The surface this nanobody covered on its target, a histidine triad protein from the Parcubacteria group, was made mostly of loops, with a helix near the N-terminus contributing as well. It offered nonpolar isoleucine and proline side chains, mixed with histidines, acidic residues and backbone groups available for hydrogen bonding.

Target sequence: MCIFCSIASGETPAHRLYEDEKTLAFLEIDPSSPGHTMVIPQKHVEDFMDLDGNLMSAVMETVQKVAGMIEKGLGADNFTIGVNSGKIVGRHVEHVHVHIIPRFPDDGGHYIQGVVKRPVQDTLEEIREKITKHGN

Starting nanobody (VHH, 116 residues): QVQLQESGGGLVQAGGSLRLSCVASGRNSRLKLVVWFRQAPGKERKFVAAILGDLIKYAESVKGRFTISRDNAKNTVHLQMNSLKPEDTAVYYCHSAFSGSGEQYWGKGTQVTVSS

All structures and outcomes here were computed, and none was tested in the lab. Residues are numbered sequentially along each chain, without an antibody numbering scheme.

In the starting model, the binder's L33 in CDR1 and A50, L52 and L55 in CDR2 gathered around the target's P13. Binder K32 formed a salt bridge with target D30, while the CDR3 backbone hydrogen-bonded to target E28 and H92. A script chose the mutations, and each step was made on, and compared with, the best design so far, called the reference.

Step 1, G102D in CDR3, lowered computed binding. The glycine had only grazed the target's H92 and V93, and with aspartate the complex could not be modelled with confidence, so there were no reliable new contacts to read. Glycine can adopt backbone angles that other residues find costly, and the loop may have depended on that freedom.

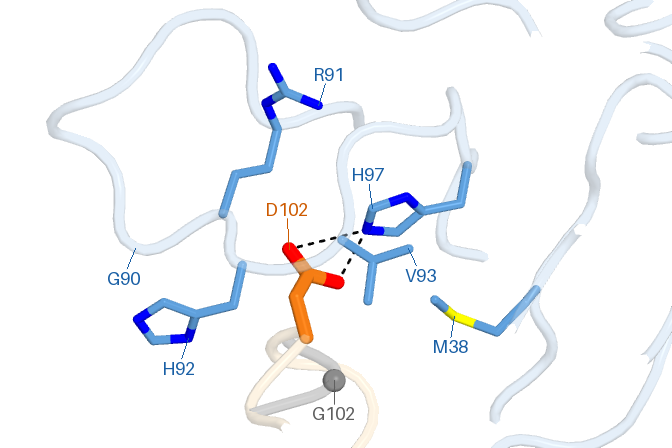
G102D near target H92, V93 and H97, with the old side chain in gray, the new one in orange and target residues in blue. Throughout, dashed lines are the polar contacts of just the one model drawn; only those that persist from model to model count as bonds in the text.

Step 2 made L52F in CDR2, which underperformed the starting design in silico. Leucine had rested against the target's P13, H15 and I29, bridging two loops. The phenylalanine variant had no trustworthy placement on the target, so a poor fit for the larger, rigid ring was only a possible explanation.

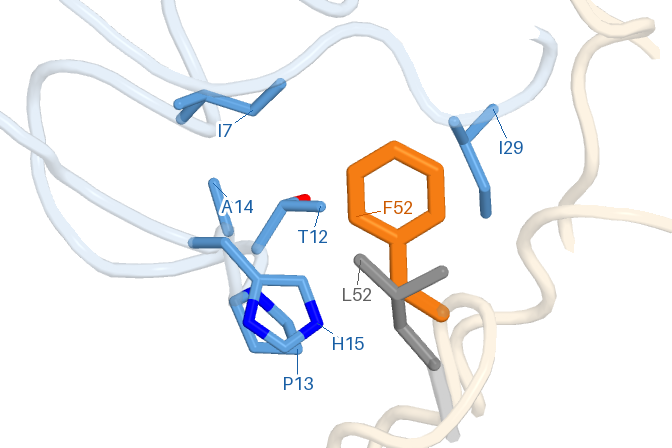
L52F with the target's P13, H15 and I29 and their neighbors.

In step 3, the CDR1 mutation L33D was disfavored by the calculation. Leucine had lain against a largely nonpolar patch formed by the target's I3, T12 and P13. The variant's binding geometry was uncertain, but burying a carboxylate there would probably strip away its water without supplying a compensating charge. The starting design remained the reference.

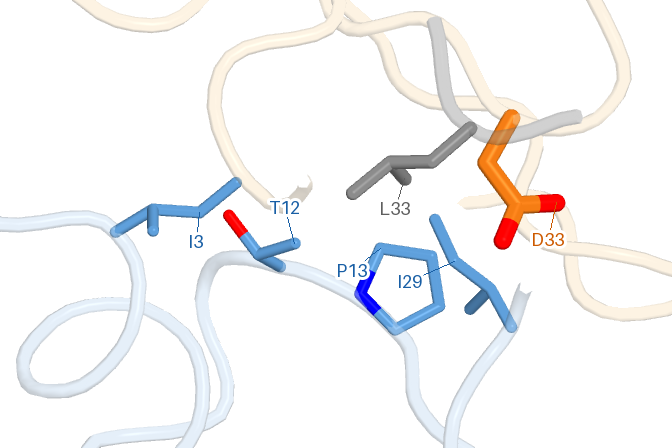
L33D, laid onto the earlier design's pose, beside target I3, T12, P13 and I29.

With E103P in CDR3, step 4, computed binding went up by a large margin. Glutamate and proline both leaned on the target's H92, and nearby the binder's S101 gained a contact with target H97. So modest a change in contacts hardly explained the size of the gain. Proline restricts the backbone and may have held CDR3 in a suitable shape, and removing a negative charge may also have helped against a site bearing acidic residues. E103P was carried forward in the new reference.

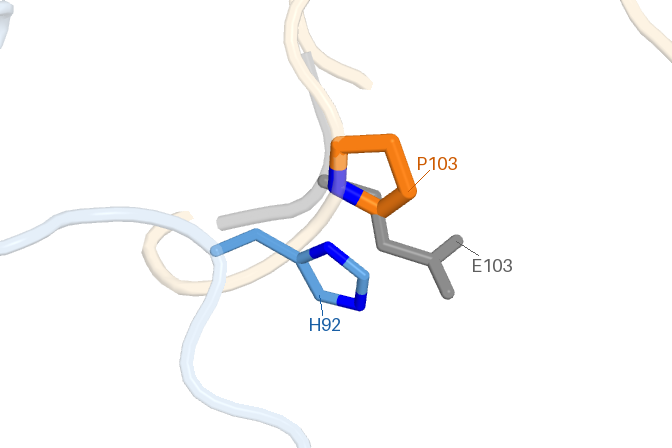
E103P next to the target's H92.

Step 5 introduced S99I in CDR3, and the modelled interface deteriorated. Like serine, isoleucine only skimmed the target's E28, I29 and D30, so its extra nonpolar surface found little use. Binder S101 exchanged its backbone hydrogen bond with target H92 for one with E28, and binder K57 lost its bond to the backbone of target G10. A branched, hydrophobic side chain may have been a poor match for this acidic stretch.

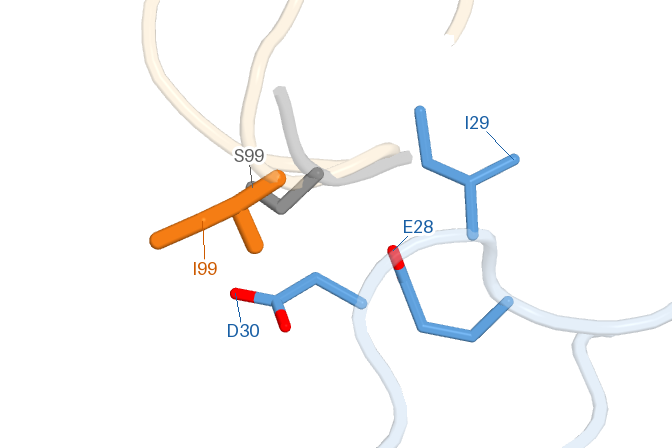
S99I alongside target E28, I29 and D30.

G100L, the CDR3 mutation of step 6, outperformed the reference in silico. Glycine had offered only a backbone hydrogen bond to the target's E28. Leucine kept that bond and reached a hydrophobic cluster of target I7, F26, I29 and M38, and covering this surface was the likely source of the gain.

The neighbors adjusted too. Binder S99 and S101 formed hydrogen bonds to target E28, while S101 let go of target H92 and H97 and binder K57 drew away from target G10. The reference now carried G100L/E103P.

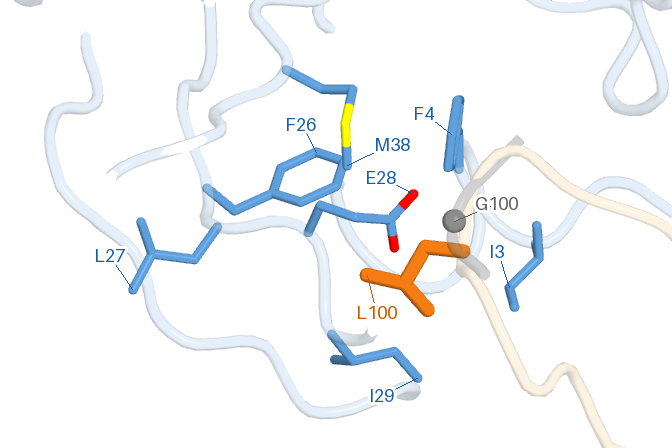
G100L among target residues including F26, E28, I29 and M38.

Step 7, K32F in CDR1, left computed binding about where it was. Lysine had made a salt bridge to the target's D30 and a hydrogen bond to the backbone of I29, besides lying against I29. Phenylalanine retained only the nonpolar contact, and binder L33 slipped off target T12 and P13. The lost contacts did not explain the tie, although exposed salt bridges often contribute little because water competes for both partners. The reference kept its lysine.

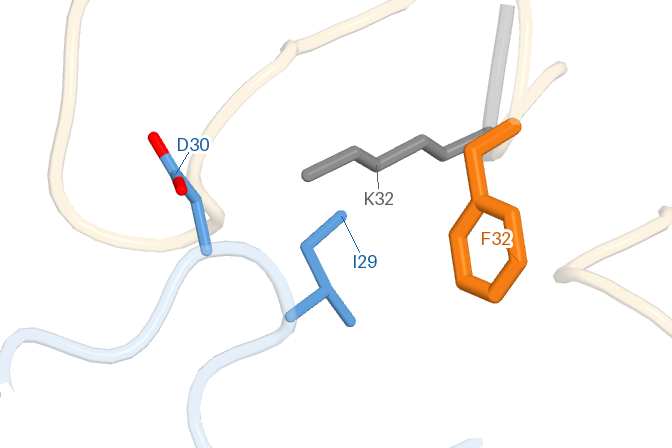
K32F beside the target's I29 and D30.

The calculation was likewise indifferent to S101V in CDR3, step 8. Serine had hydrogen-bonded to the target's E28 through both backbone and side chain. Valine instead touched target M38, H97 and H99, while binder Q104 lost contact with target V93. New packing appeared to roughly repay the lost polar bonds, and the mutation was not adopted.

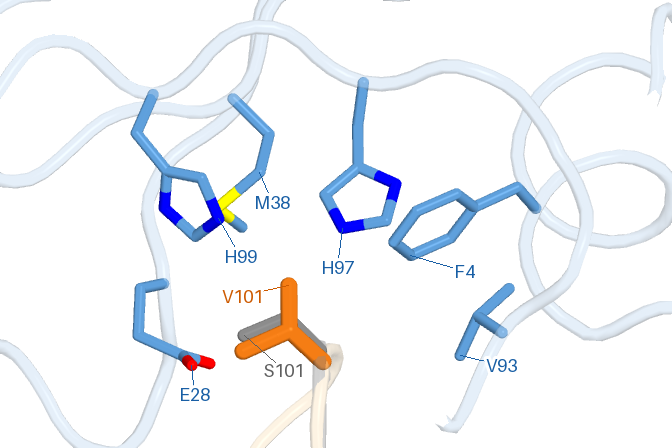
S101V with target E28, M38, H97 and H99.

Step 9 applied L52F to the G100L/E103P reference, and computed binding went down. Phenylalanine still reached the target's H15 and I29 but lacked leucine's contact with P13. The salt bridge from binder K32 to target D30 also disappeared, as did the contacts of binder L55 with target H15 and binder Q104 with target I3. The ring seemed to fit only by unsettling other parts of the interface.

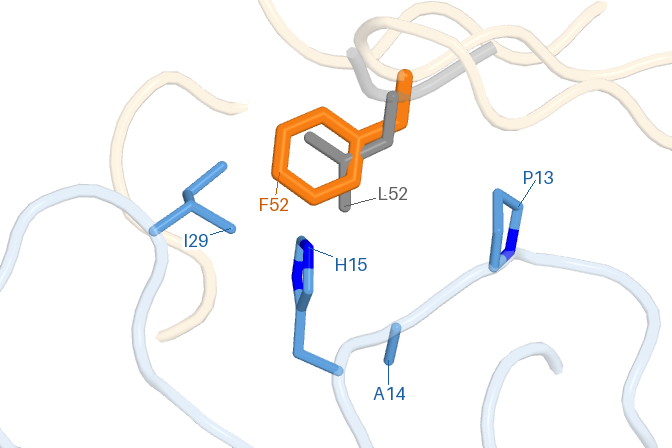
L52F against target P13, A14, H15 and I29.

In step 10, L52I at the same CDR2 position underperformed in silico. Isoleucine kept the target's P13 and I29 but met T12 in place of H15. Binder D54 gained a hydrogen bond to target H15 and binder K32 settled against target D30, yet the binder's L33 and A50 both came away from target P13, and L33 from T12 as well. Isoleucine is the same size as leucine but branches closer to the backbone, which suggested that shape mattered here along with bulk.

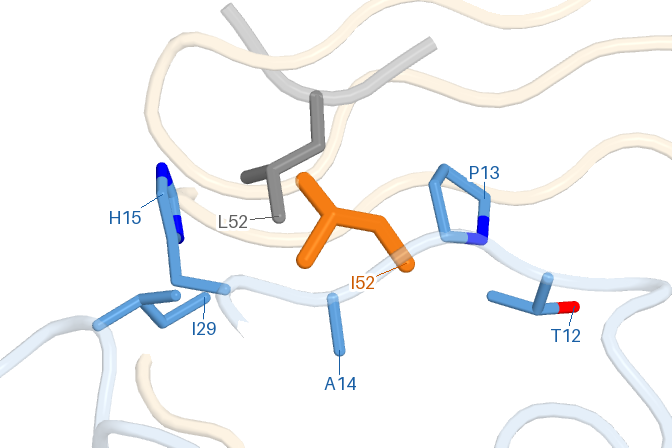
L52I with the target's T12, P13, A14, H15 and I29.

The modelled interface deteriorated with G102H in CDR3, step 11. Histidine made firm contact with the target's H92, which glycine had merely brushed, and binder L100 added contacts with target F4 and E28. However, binder S101 lost its backbone hydrogen bond to target E28, and binder Q104 left target V93. As with aspartate, giving this position a side chain may have distorted the loop.

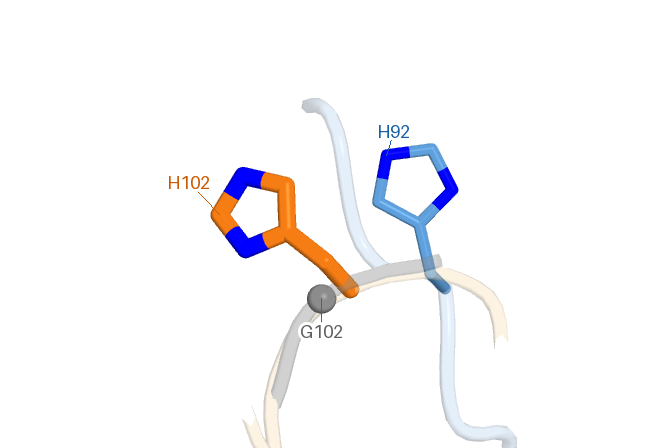
G102H beside target H92.

Step 12 made H95V at the base of CDR3, with no appreciable change in computed binding. Histidine had been only marginally in touch with the target's I3 in the reference, and valine had no consistent partner on the target. Binder K57 picked up target E11, while binder Q104 and W106 lost target V93 and M1, respectively. The position seemed peripheral, and histidine stayed.

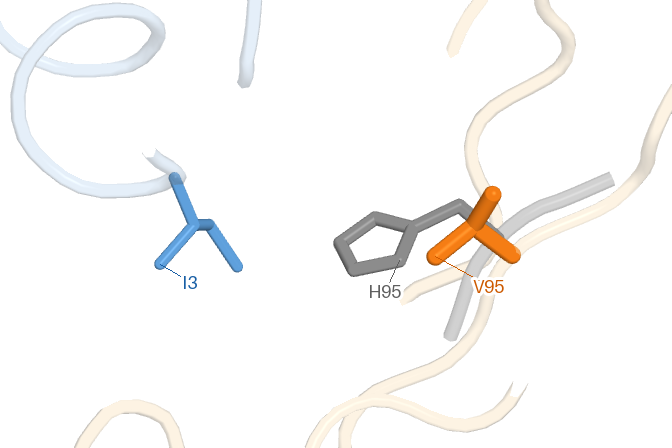
H95V near the target's I3.

G102N in CDR3 was disfavored by the calculation in step 13. Asparagine sat more firmly against the target's H92 than glycine had, and binder L100 reached target F4, but binder Q104 again parted from target V93. An acidic, an aromatic and a neutral amide side chain had now all fallen short of glycine, pointing to a need for its flexibility or small size.

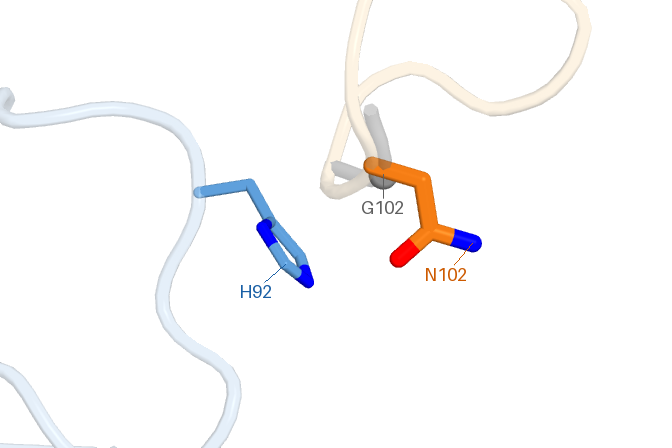
G102N next to target H92.

In step 14, computed binding went down with Q104R in CDR3. Glutamine had spanned the target's I3 and V93, whereas arginine held on to I3 alone. The longer, charged side chain found no salt bridge, so it probably brought a charge to a nonpolar spot with nothing to offset it.

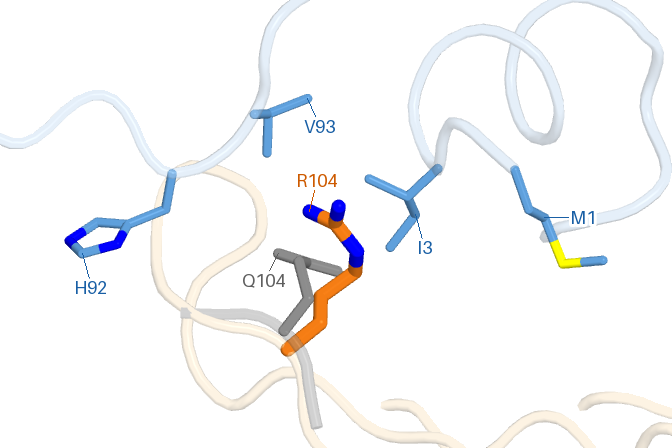
Q104R among target M1, I3, H92 and V93.

Step 15, L52Y in CDR2, made the modelled interface deteriorate sharply. Tyrosine touched the same target residues as leucine: P13, H15 and I29. Around it, the binder's K32, L33 and Q104 lost their packing with target I29, P13 and I3, respectively, though binder K57 gained target E11 and binder L100 gained target F4. The ring may have crowded its neighbors, as phenylalanine seemed to, with the added cost of a hydroxyl in largely nonpolar surroundings.

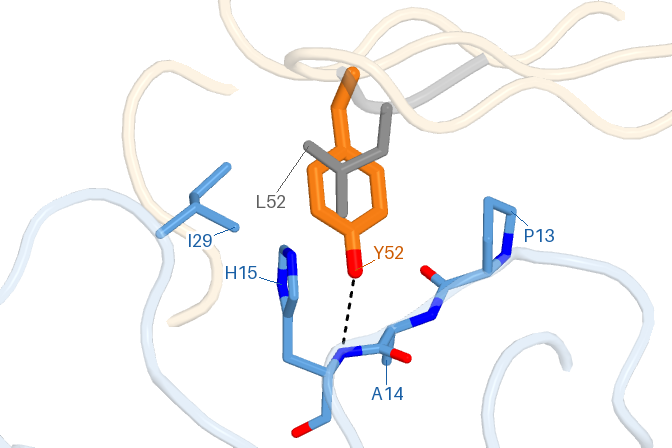
L52Y with target P13, A14, H15 and I29.

S101W in CDR3, step 16, performed about level with the reference in silico. Tryptophan lay against the target's E28 and H99 in place of serine's hydrogen bonds to E28. Binder S99 also lost its bond to E28, and binder K57 regained contact with target G10. As with valine, packing apparently stood in for hydrogen bonding without a net benefit, so serine was retained.

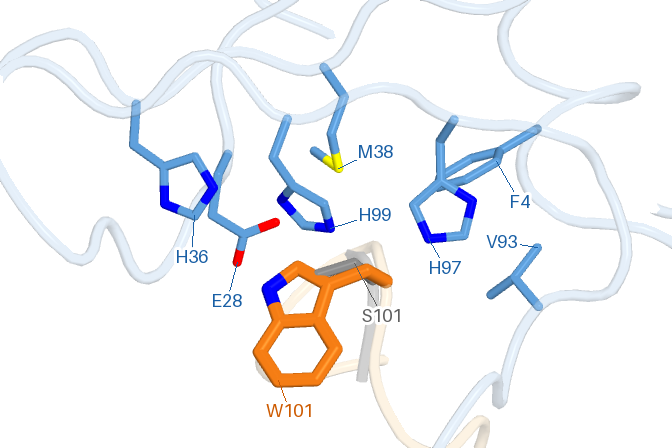
S101W amid target residues including E28, M38, H97 and H99.

Step 17 placed A97P in CDR3 and was disfavored by the calculation. Alanine had been in faint contact with the target's I3 and I29. Proline pressed more closely on I3, but binder Q104 lost its own contact with that residue. The backbone restraint that may have helped at position 103 perhaps imposed a less suitable loop shape here.

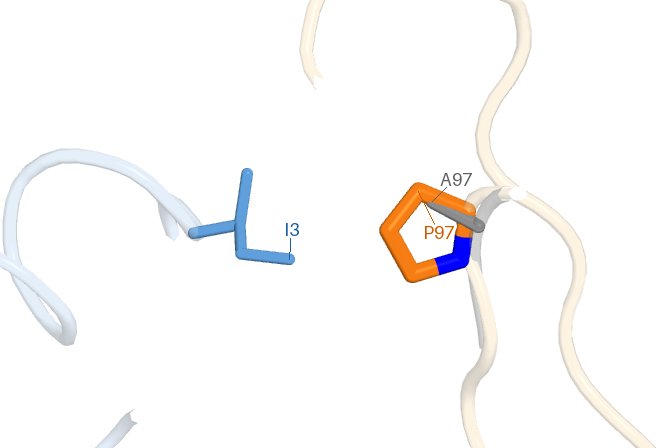
A97P beside the target's I3.

The best design overall was G100L/E103P. Its computed binding was far above that of the starting nanobody, and its interface was predicted with confidence.

Final sequence: QVQLQESGGGLVQAGGSLRLSCVASGRNSRLKLVVWFRQAPGKERKFVAAILGDLIKYAESVKGRFTISRDNAKNTVHLQMNSLKPEDTAVYYCHSAFSLSGPQYWGKGTQVTVSS

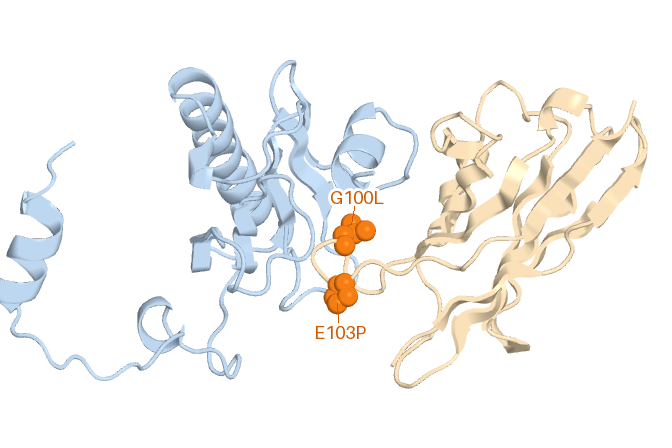
The whole final complex, with the target in pale blue, the binder in pale orange and the side chains of G100L/E103P as orange spheres.

Against this target, the predictions favored a binder with two nonpolar anchors. One was leucine at binder position 100, reaching the target's I7, F26, I29 and M38 while the CDR3 backbone and flanking serines hydrogen-bonded to target E28. The other was the binder's L33, A50, L52 and L55, grouped around target P13. Leucine was preferred at position 52 over phenylalanine, isoleucine and especially tyrosine, and at position 33 over a negative charge.

Elsewhere in CDR3, the calculation favored glycine at 102 followed by proline at 103 against target H92, with glutamine at 104 spanning target I3 and V93. It argued against aspartate, histidine or asparagine at 102, arginine at 104, isoleucine at 99 and proline at 97. Binder positions 32, 95 and 101 tolerated the replacements tried without gaining from them. Extra contacts were therefore not enough to raise predicted binding: the favored design covered the target's hydrophobic cluster while keeping its grip around target P13.